# Mutating a minibinder against a sigma factor-like helix-turn-helix protein

The target is a sigma factor-like helix-turn-helix DNA-binding protein from *Neglectibacter timonensis*.

Target sequence: MTPKEYLSRYRDLGQSIDAKRAQLQRLREQAVQITQAIRPDRVQSSGDPDRLSGAVARIADAAAEIEQQILQREAVRREIEAAIEKVPDGAQRVLLEYRYLAGYTFEHIAVDMHYSYKQVCRIHGYALEKVKDVLECPIAPVL

Starting binder: SPGEQVIATIDAIIEQLERFIKKVEEDPENAKYYGREASRERIKNSRIIKKLLEEIREEVRANQ

A model of the two together, with the target as the first chain:
């Protein structure tokens, strides 16, 4: 796993949670359609209260999956924070936090840190090399 | 009735979500632990689910 892939896991889980929320909205739409199909004044409908109970169960299951992903994402955040803390250079640490935990663009980081875009890219490259060293020697801090 | 059974299931889930939201909101360690974003996301997720289930419950009631 590259340092960039390792550091990107927090954002990637956030995107996964967003995708699961989109699935939840589709399940809501399905449940509404099932409910409308079971109206008492309808001529014989394939709408079935057991189908509605199943749709509710799928919504509850999706909710539990999203909850587990949120907890996993928090655990990953703490792993990444611990790895960043082992990077000795303060500017490199702050840049990594902005980029991989706060999700800022390099342009936004440049404004906030008072660097040129080119300096941000260069510091980012050095920061990734230090994270690589941290991942290869997890017991000893990089000094 | 089948509609009443679905409503009872929905009510049980909503009650669990309300207790969960309250527990997370009242936990003083949220801000301290820098789990603020995760706690906000857990509350947000629970509120989204609660709102979805309330909408389904109202549809079921309207059809009874």
């Amino acid at each position: 796993m590259t340092p960039k892939e390792y550091l990107s896991r927090y954002r990637d889980l956030g995107q996964s949670i967003d995708a699961k929320r989109a699935q939840l909205q589709r399940l809501r739409e399905q449940a509404v359609q099932i409910t409308q199909a079971i109206r008492p004044d309808r001529v014989q409908s394939s709408g079935d209260p057991d189908r509605l109970s199943g749709a509710v169960a799928r919504i509850a299951d999706a909710a539990a999956e999203i909850e587990q992903q949120i907890l996993q994402r928090e655990a990953v955040r703490r792993e990444i924070e611990a790895a960043i803390e082992k990077v000795p250079d303060g500017a490199q640490r702050v840049l990594l936090e902005y980029r991989y935990l706060a999700g800022y663009t390099f342009e936004h980081i440049a404004v906030d840190m008072h660097y040129s875009y080119k300096q941000v890219c260069r510091i980012h490259g050095y920061a990734l090399e230090k994270v690589k060293d941290v991942l290869e020697c997890p017991i000893a801090p990089v000094l | 009735s089948p509609g009443e059974q679905v409503i009872a299931t929905i009510d049980a889930i909503i009650e669990q979500l309300e207790r969960f939201i309250k527990k997370v909101e009242e936990d003083p360690e949220n801000a301290k632990y820098y789990g603020r974003e995760a706690s906000r996301e857990r509350i947000k997720n629970s509120r989204i689910i609660k709102k979805l289930l309330e909408e389904i419950r109202e549809e079921v009631r309207a059809n009874q």

Every structure and outcome here is computed: a prediction model's interface score judges each variant, and nothing is measured.

## Pro2→Asp and Tyr34→Ala

Q: Binder Pro2 rests on target Pro49, while Tyr34 grazes target Glu74 and Arg77. What does replacing both do?

A: The score is essentially unchanged, so the starting design remains the current lead. Asp2 still meets Pro49, and the Ala34 backbone hydrogen-bonds to target Arg78. Neither original ring seems essential.

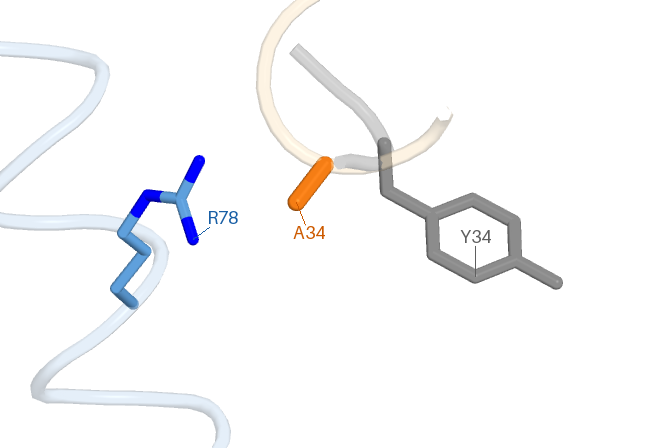
Tyr34→Ala beside target Arg78, with the old side chain gray, the new one orange and target residues blue. Here and below, any dashes link polar atoms that lie close in one sampled model; some don't hold up in repeat predictions, and the text doesn't count them.

## Arg42→Glu and Leu53→Phe

Q: Binder Arg42 salt-bridges to target Glu67 and lies against Ile70 and Leu71; Leu53 brushes target Val56 and Ile59. How do glutamate and phenylalanine fare?

A: The variant is far inferior by the score and cannot be placed reliably. Glu42 may repel Glu67, or Phe53 may crowd the interface.

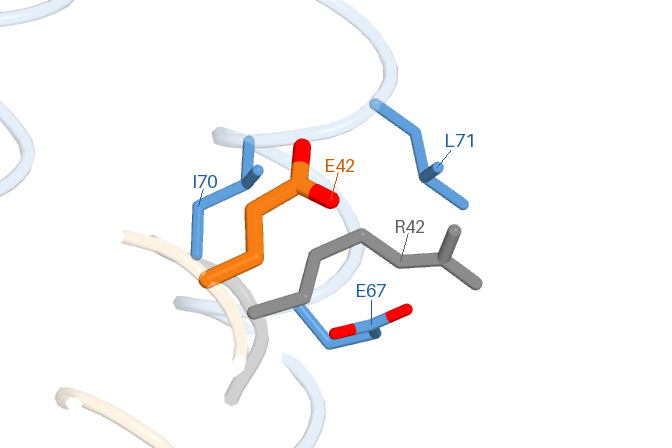
Arg42→Glu overlaid on the earlier pose, with target Glu67, Ile70 and Leu71.

## Tyr33→Trp and Lys44→Gln

Q: Binder Tyr33 skims target Arg78, and Lys44 sits near the similarly positive target Arg21. What follows from a larger ring and a neutral amide?

A: The modelled interface holds level, and the current lead stays. Trp33 only grazes target Arg77, and Gln44 finds no lasting partner. Removing the repulsion appears insufficient here.

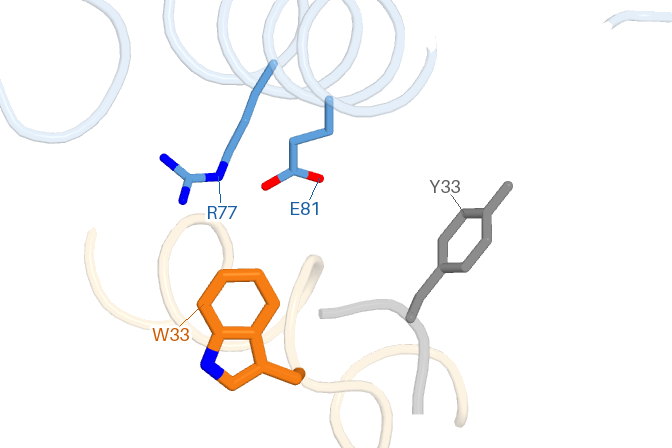
Tyr33→Trp near target Arg77 and Glu81, with the old binder overlaid on the new pose.

## Ala38→Tyr and Arg42→Val

Q: Binder Ala38 touches target Glu74, and Arg42 pairs with target Glu67. What if the first grows and the second shrinks?

A: Affinity is expected to fall sharply, and no dependable pose emerges. Tyrosine may be too bulky, and valine cannot form the salt bridge; either could be responsible.

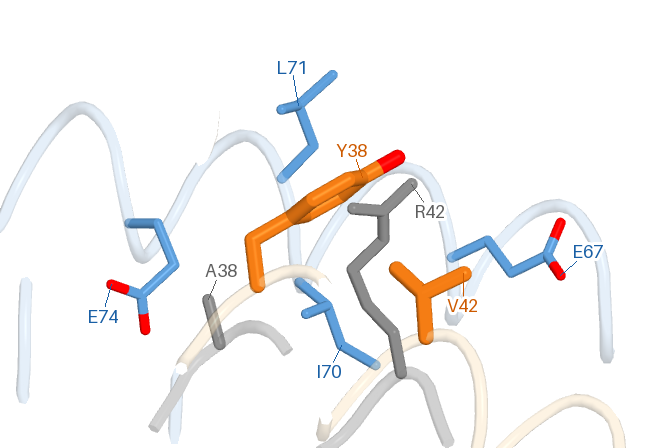
Ala38→Tyr and Arg42→Val with target Glu67, Ile70, Leu71 and Glu74.

## Ile10→Trp and Ala38→Arg

Q: Binder Ile10 lies on target Val56, and Ala38 on target Glu74. How do two larger side chains fare?

A: The modelled interface deteriorates severely, leaving the binder's placement uncertain. Arginine could in principle pair with Glu74, but one or both replacements may lack room.

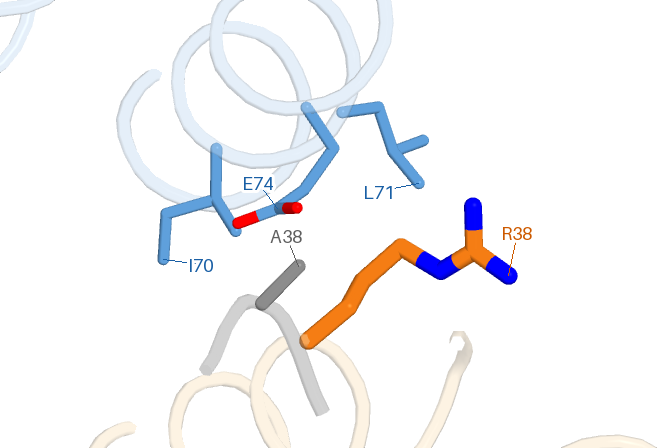
Ala38→Arg with target Ile70, Leu71 and Glu74.

## Lys44→Glu and Asn45→Leu

Q: Binder Lys44 faces target Arg21, and Asn45 contacts target Ile66. What do a charge reversal and a hydrophobic side chain bring?

A: This variant is superior by the score and becomes the current lead. Glu44 salt-bridges to Arg21, turning repulsion into attraction, while Leu45 offers Ile66 a nonpolar partner. Both plausibly contribute. Binder Glu41 also gains a bridge to target Arg73.

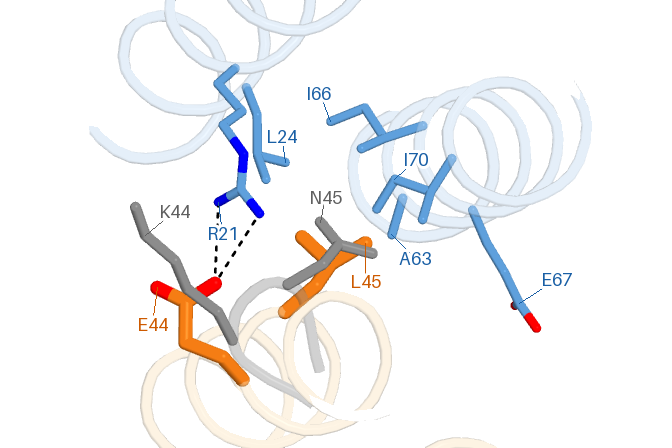
Lys44→Glu and Asn45→Leu with target Arg21, Leu24, Ile66 and Ile70.

## Ile49→Val and Glu59→Thr

Q: Binder Ile49 touches target Leu24, Ile59 and Ala63; Glu59 leans on target Thr35. What happens when both shorten?

A: The pair is expected to enhance affinity and joins the current lead. Val49 keeps only Ala63, and Thr59 stays on Thr35. Binder Leu45 now reaches target Glu67, and Asn63 hydrogen-bonds to the Thr35 backbone. Smaller side chains may let the helix settle better.

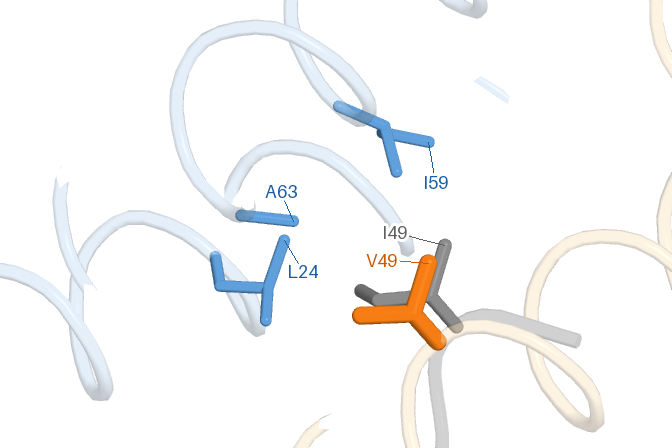
Ile49→Val with target Leu24, Ile59 and Ala63.

## Ala12→Lys and Leu45→Asn

Q: Binder Ala12 has no regular target partner, whereas Leu45 lies against target Ile66 and Glu67. What do polar replacements do?

A: The variant is inferior by the score. Lys12 remains out of contact, and Asn45 keeps only Ile66. Position 45 is the likelier cause, suggesting a preference for hydrophobic side chains there.

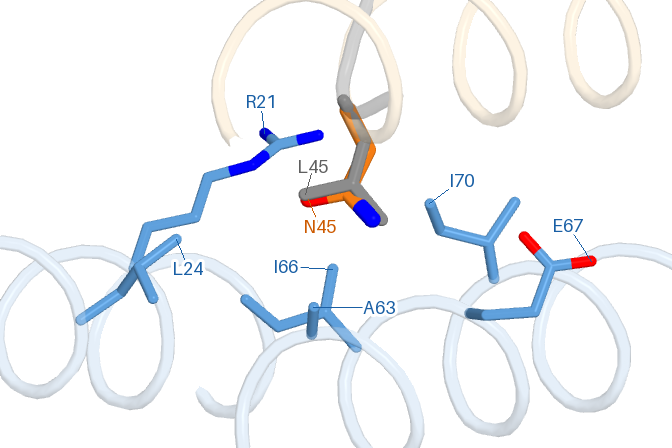
Leu45→Asn with target Ala63, Ile66, Glu67 and Ile70.

## Glu41→Tyr and Glu44→Gln

Q: Binder Glu41 touches target Ile70 and bridges to Arg73; Glu44 bridges to target Arg21. What if both become neutral?

A: The modelled interface deteriorates greatly. Tyr41 lies against target Ile17, Arg21 and Ile70 and hydrogen-bonds to Arg21, while Gln44 loses steady contact. The added packing apparently cannot replace the lost charge pairing.

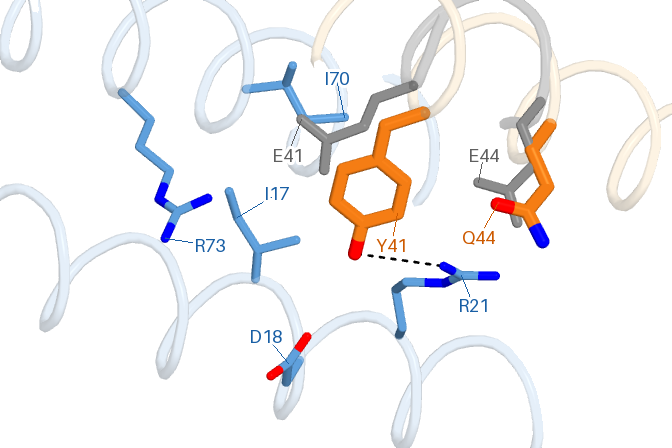
Glu41→Tyr and Glu44→Gln with target Ile17, Arg21, Ile70 and Arg73.

## Ala38→Gly and Val49→Gln

Q: Binder Ala38 meets target Glu74, and Val49 meets target Ala63. How do glycine and glutamine compare?

A: They are expected to reduce affinity substantially. Both barely reach the target, and binder Glu55 loses its bridge to target Arg28. Glycine may loosen the helix, and polar glutamine probably suits the nonpolar patch poorly.

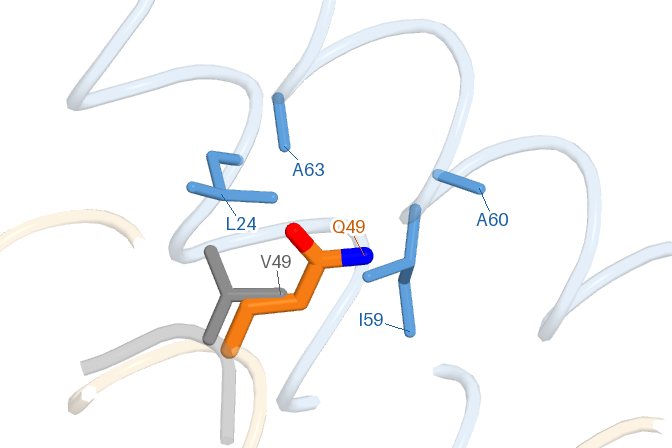
Val49→Gln with target Leu24, Ile59, Ala60 and Ala63.

## Ala38→Thr and Leu52→Ile

Q: Binder Ala38 contacts target Glu74, and Leu52 contacts target Arg28. What do two β-branched residues change?

A: The modelled interface improves, giving a new current lead. Thr38 hydrogen-bonds to Glu74, and Ile52 spans target Leu24, Arg28 and Ile59. Binder Glu41 also bridges to target Arg21. A compact hydrogen-bond donor and broader packing could both help.

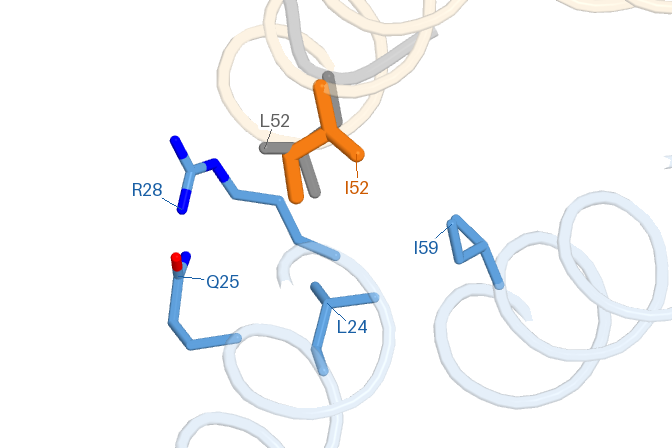
Leu52→Ile with target Leu24, Gln25, Arg28 and Ile59.

## Pro2→Glu and Arg42→Tyr

Q: Binder Pro2 sits on target Pro49; Arg42 bridges to target Glu67 and touches Leu71. How do an acid and an aromatic ring fare?

A: The result is far inferior by the score. The binder shifts, with Tyr42 hydrogen-bonding to target Ser16 and the Leu13 backbone, and Glu2 near the like-charged target Asp50. That repulsion, the lost bridge or the shift may outweigh the new contacts.

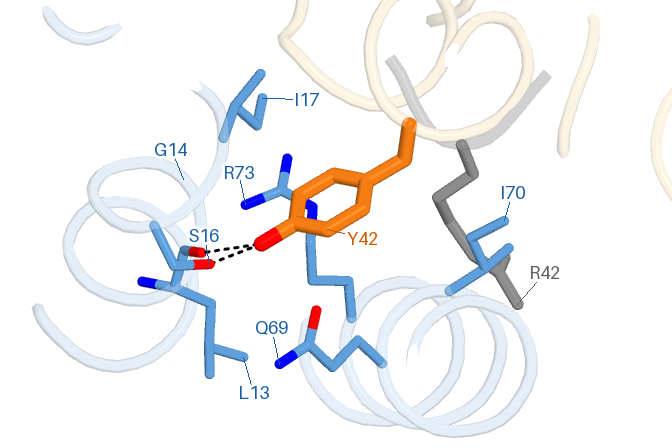
Arg42→Tyr near target Leu13, Ser16, Ile17 and Ile70, with the old binder overlaid on the new pose.

## Glu41→Asn and Glu55→Leu

Q: Binder Glu41 bridges to target Arg21 and Arg73; Glu55 bridges to target Arg28 and touches Val32. What follows without these charges?

A: Predicted affinity drops steeply. Asn41 retains only target Ile70, Leu55 grazes Val32, and binder Glu44 also loses Arg21. The target's arginines seem to need acidic partners.

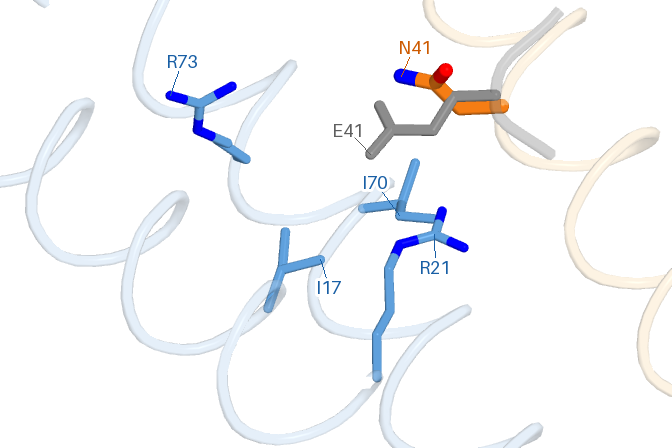
Glu41→Asn with target Ile17, Arg21, Ile70 and Arg73.

## Val60→Thr and Asn63→Phe

Q: Binder Val60 brushes target Thr35 and Leu52; Asn63 hydrogen-bonds to the Thr35 backbone and touches target Ile38. Does mutating them matter?

A: The score barely moves, so neither mutation is kept. Thr60 remains marginal, and Phe63 rests on target Gln36. This end of the helix appears tolerant.

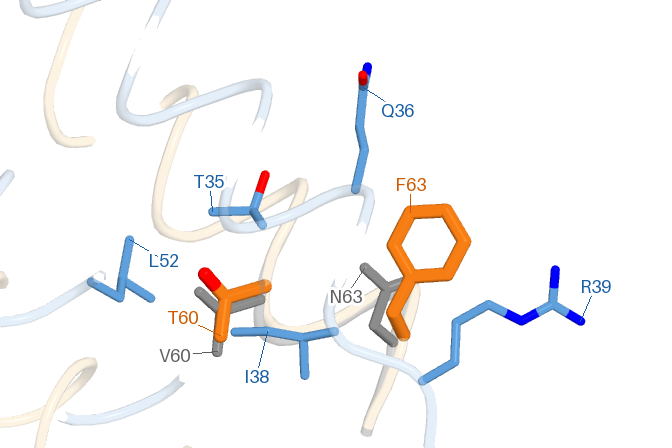
Val60→Thr and Asn63→Phe with target Thr35, Gln36, Ile38 and Leu52.

## Arg42→Leu and Leu45→Phe

Q: Binder Arg42 engages target Glu67 and Leu71, and Leu45 touches target Ile66 and Glu67. What does a more hydrophobic pair do?

A: Expected affinity is about the same, and the current lead stays. Leu42 meets target Ile70, while Phe45 spreads across target Arg21, Leu24, Ala63, Ile66 and Ile70. That packing may offset the lost Glu67 bridge, so Arg42 is not indispensable.

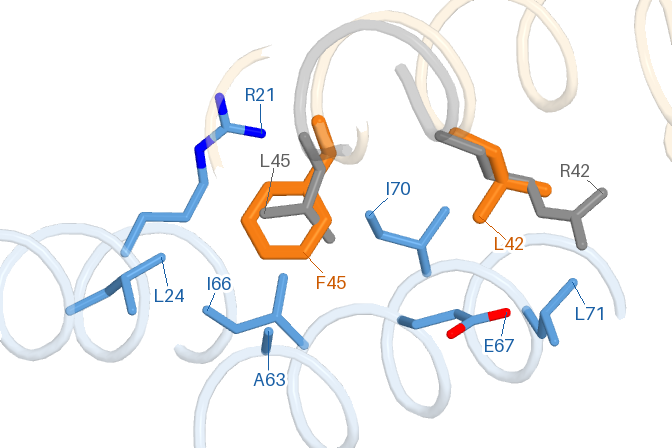
Arg42→Leu and Leu45→Phe with target Arg21, Leu24, Ala63, Ile66 and Ile70.

## Tyr34→Asp and Thr59→Val

Q: Binder Tyr34 lies against target Leu71, and Thr59 against target Thr35. How do aspartate and valine compare?

A: The modelled interface is no better or worse, and the pair is not kept. Asp34 makes a backbone hydrogen bond with target Arg77, binder Tyr33 loses one with target Arg78, and Val59 stays on Thr35. These look like even exchanges.

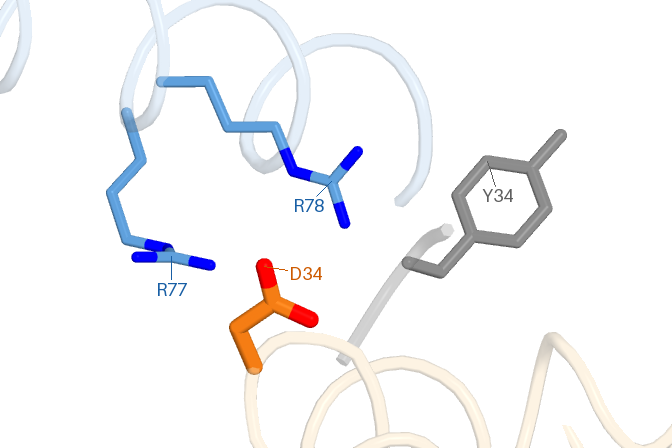
Tyr34→Asp near target Arg77 and Arg78, with the old binder overlaid on the new pose.

## What the predictions favor

The best design carries Ala38→Thr, Lys44→Glu, Asn45→Leu, Ile49→Val, Leu52→Ile and Glu59→Thr. It is far superior to the start by the score, with a confidently predicted interface.

Final binder: SPGEQVIATIDAIIEQLERFIKKVEEDPENAKYYGRETSRERIELSRIVKKILEEIRETVRANQ

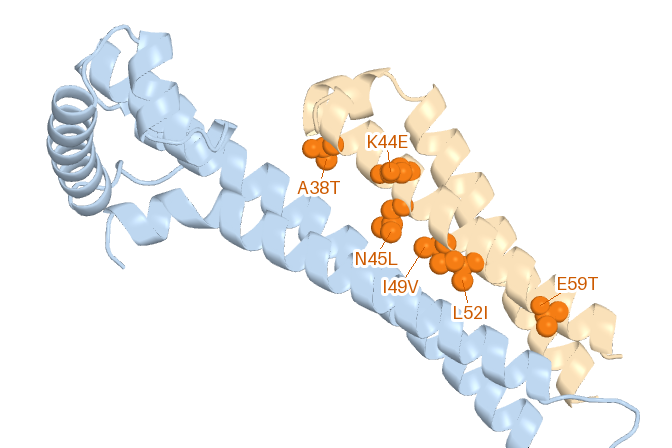
The final complex, with the target pale blue, the binder pale orange and mutated side chains as orange spheres.

The binder's third helix carries most of the interface, supported by Pro2, Val6 and Ile10 on the first. Since the mutations come in pairs, individual preferences are inferences.

The predictions favor glutamates at binder positions 41, 44 and 55, facing target Arg21, Arg73 and Arg28. They favor hydrophobic residues between these: leucine at 45 on target Ile66, valine at 49 on Ala63, and isoleucine at 52 on Leu24 and Ile59. Compact threonine suits position 38, opposite target Glu74, and threonine or valine suits 59. Arginine at 42 complements target Glu67, though leucine is tolerated alongside Phe45. Binder positions 33, 34, 60 and 63 appear permissive.

The models argue against neutralizing the binder's interface glutamates, placing polar amides at 45 or 49, using glycine or bulky residues at 38, and putting glutamate, valine or tyrosine at 42.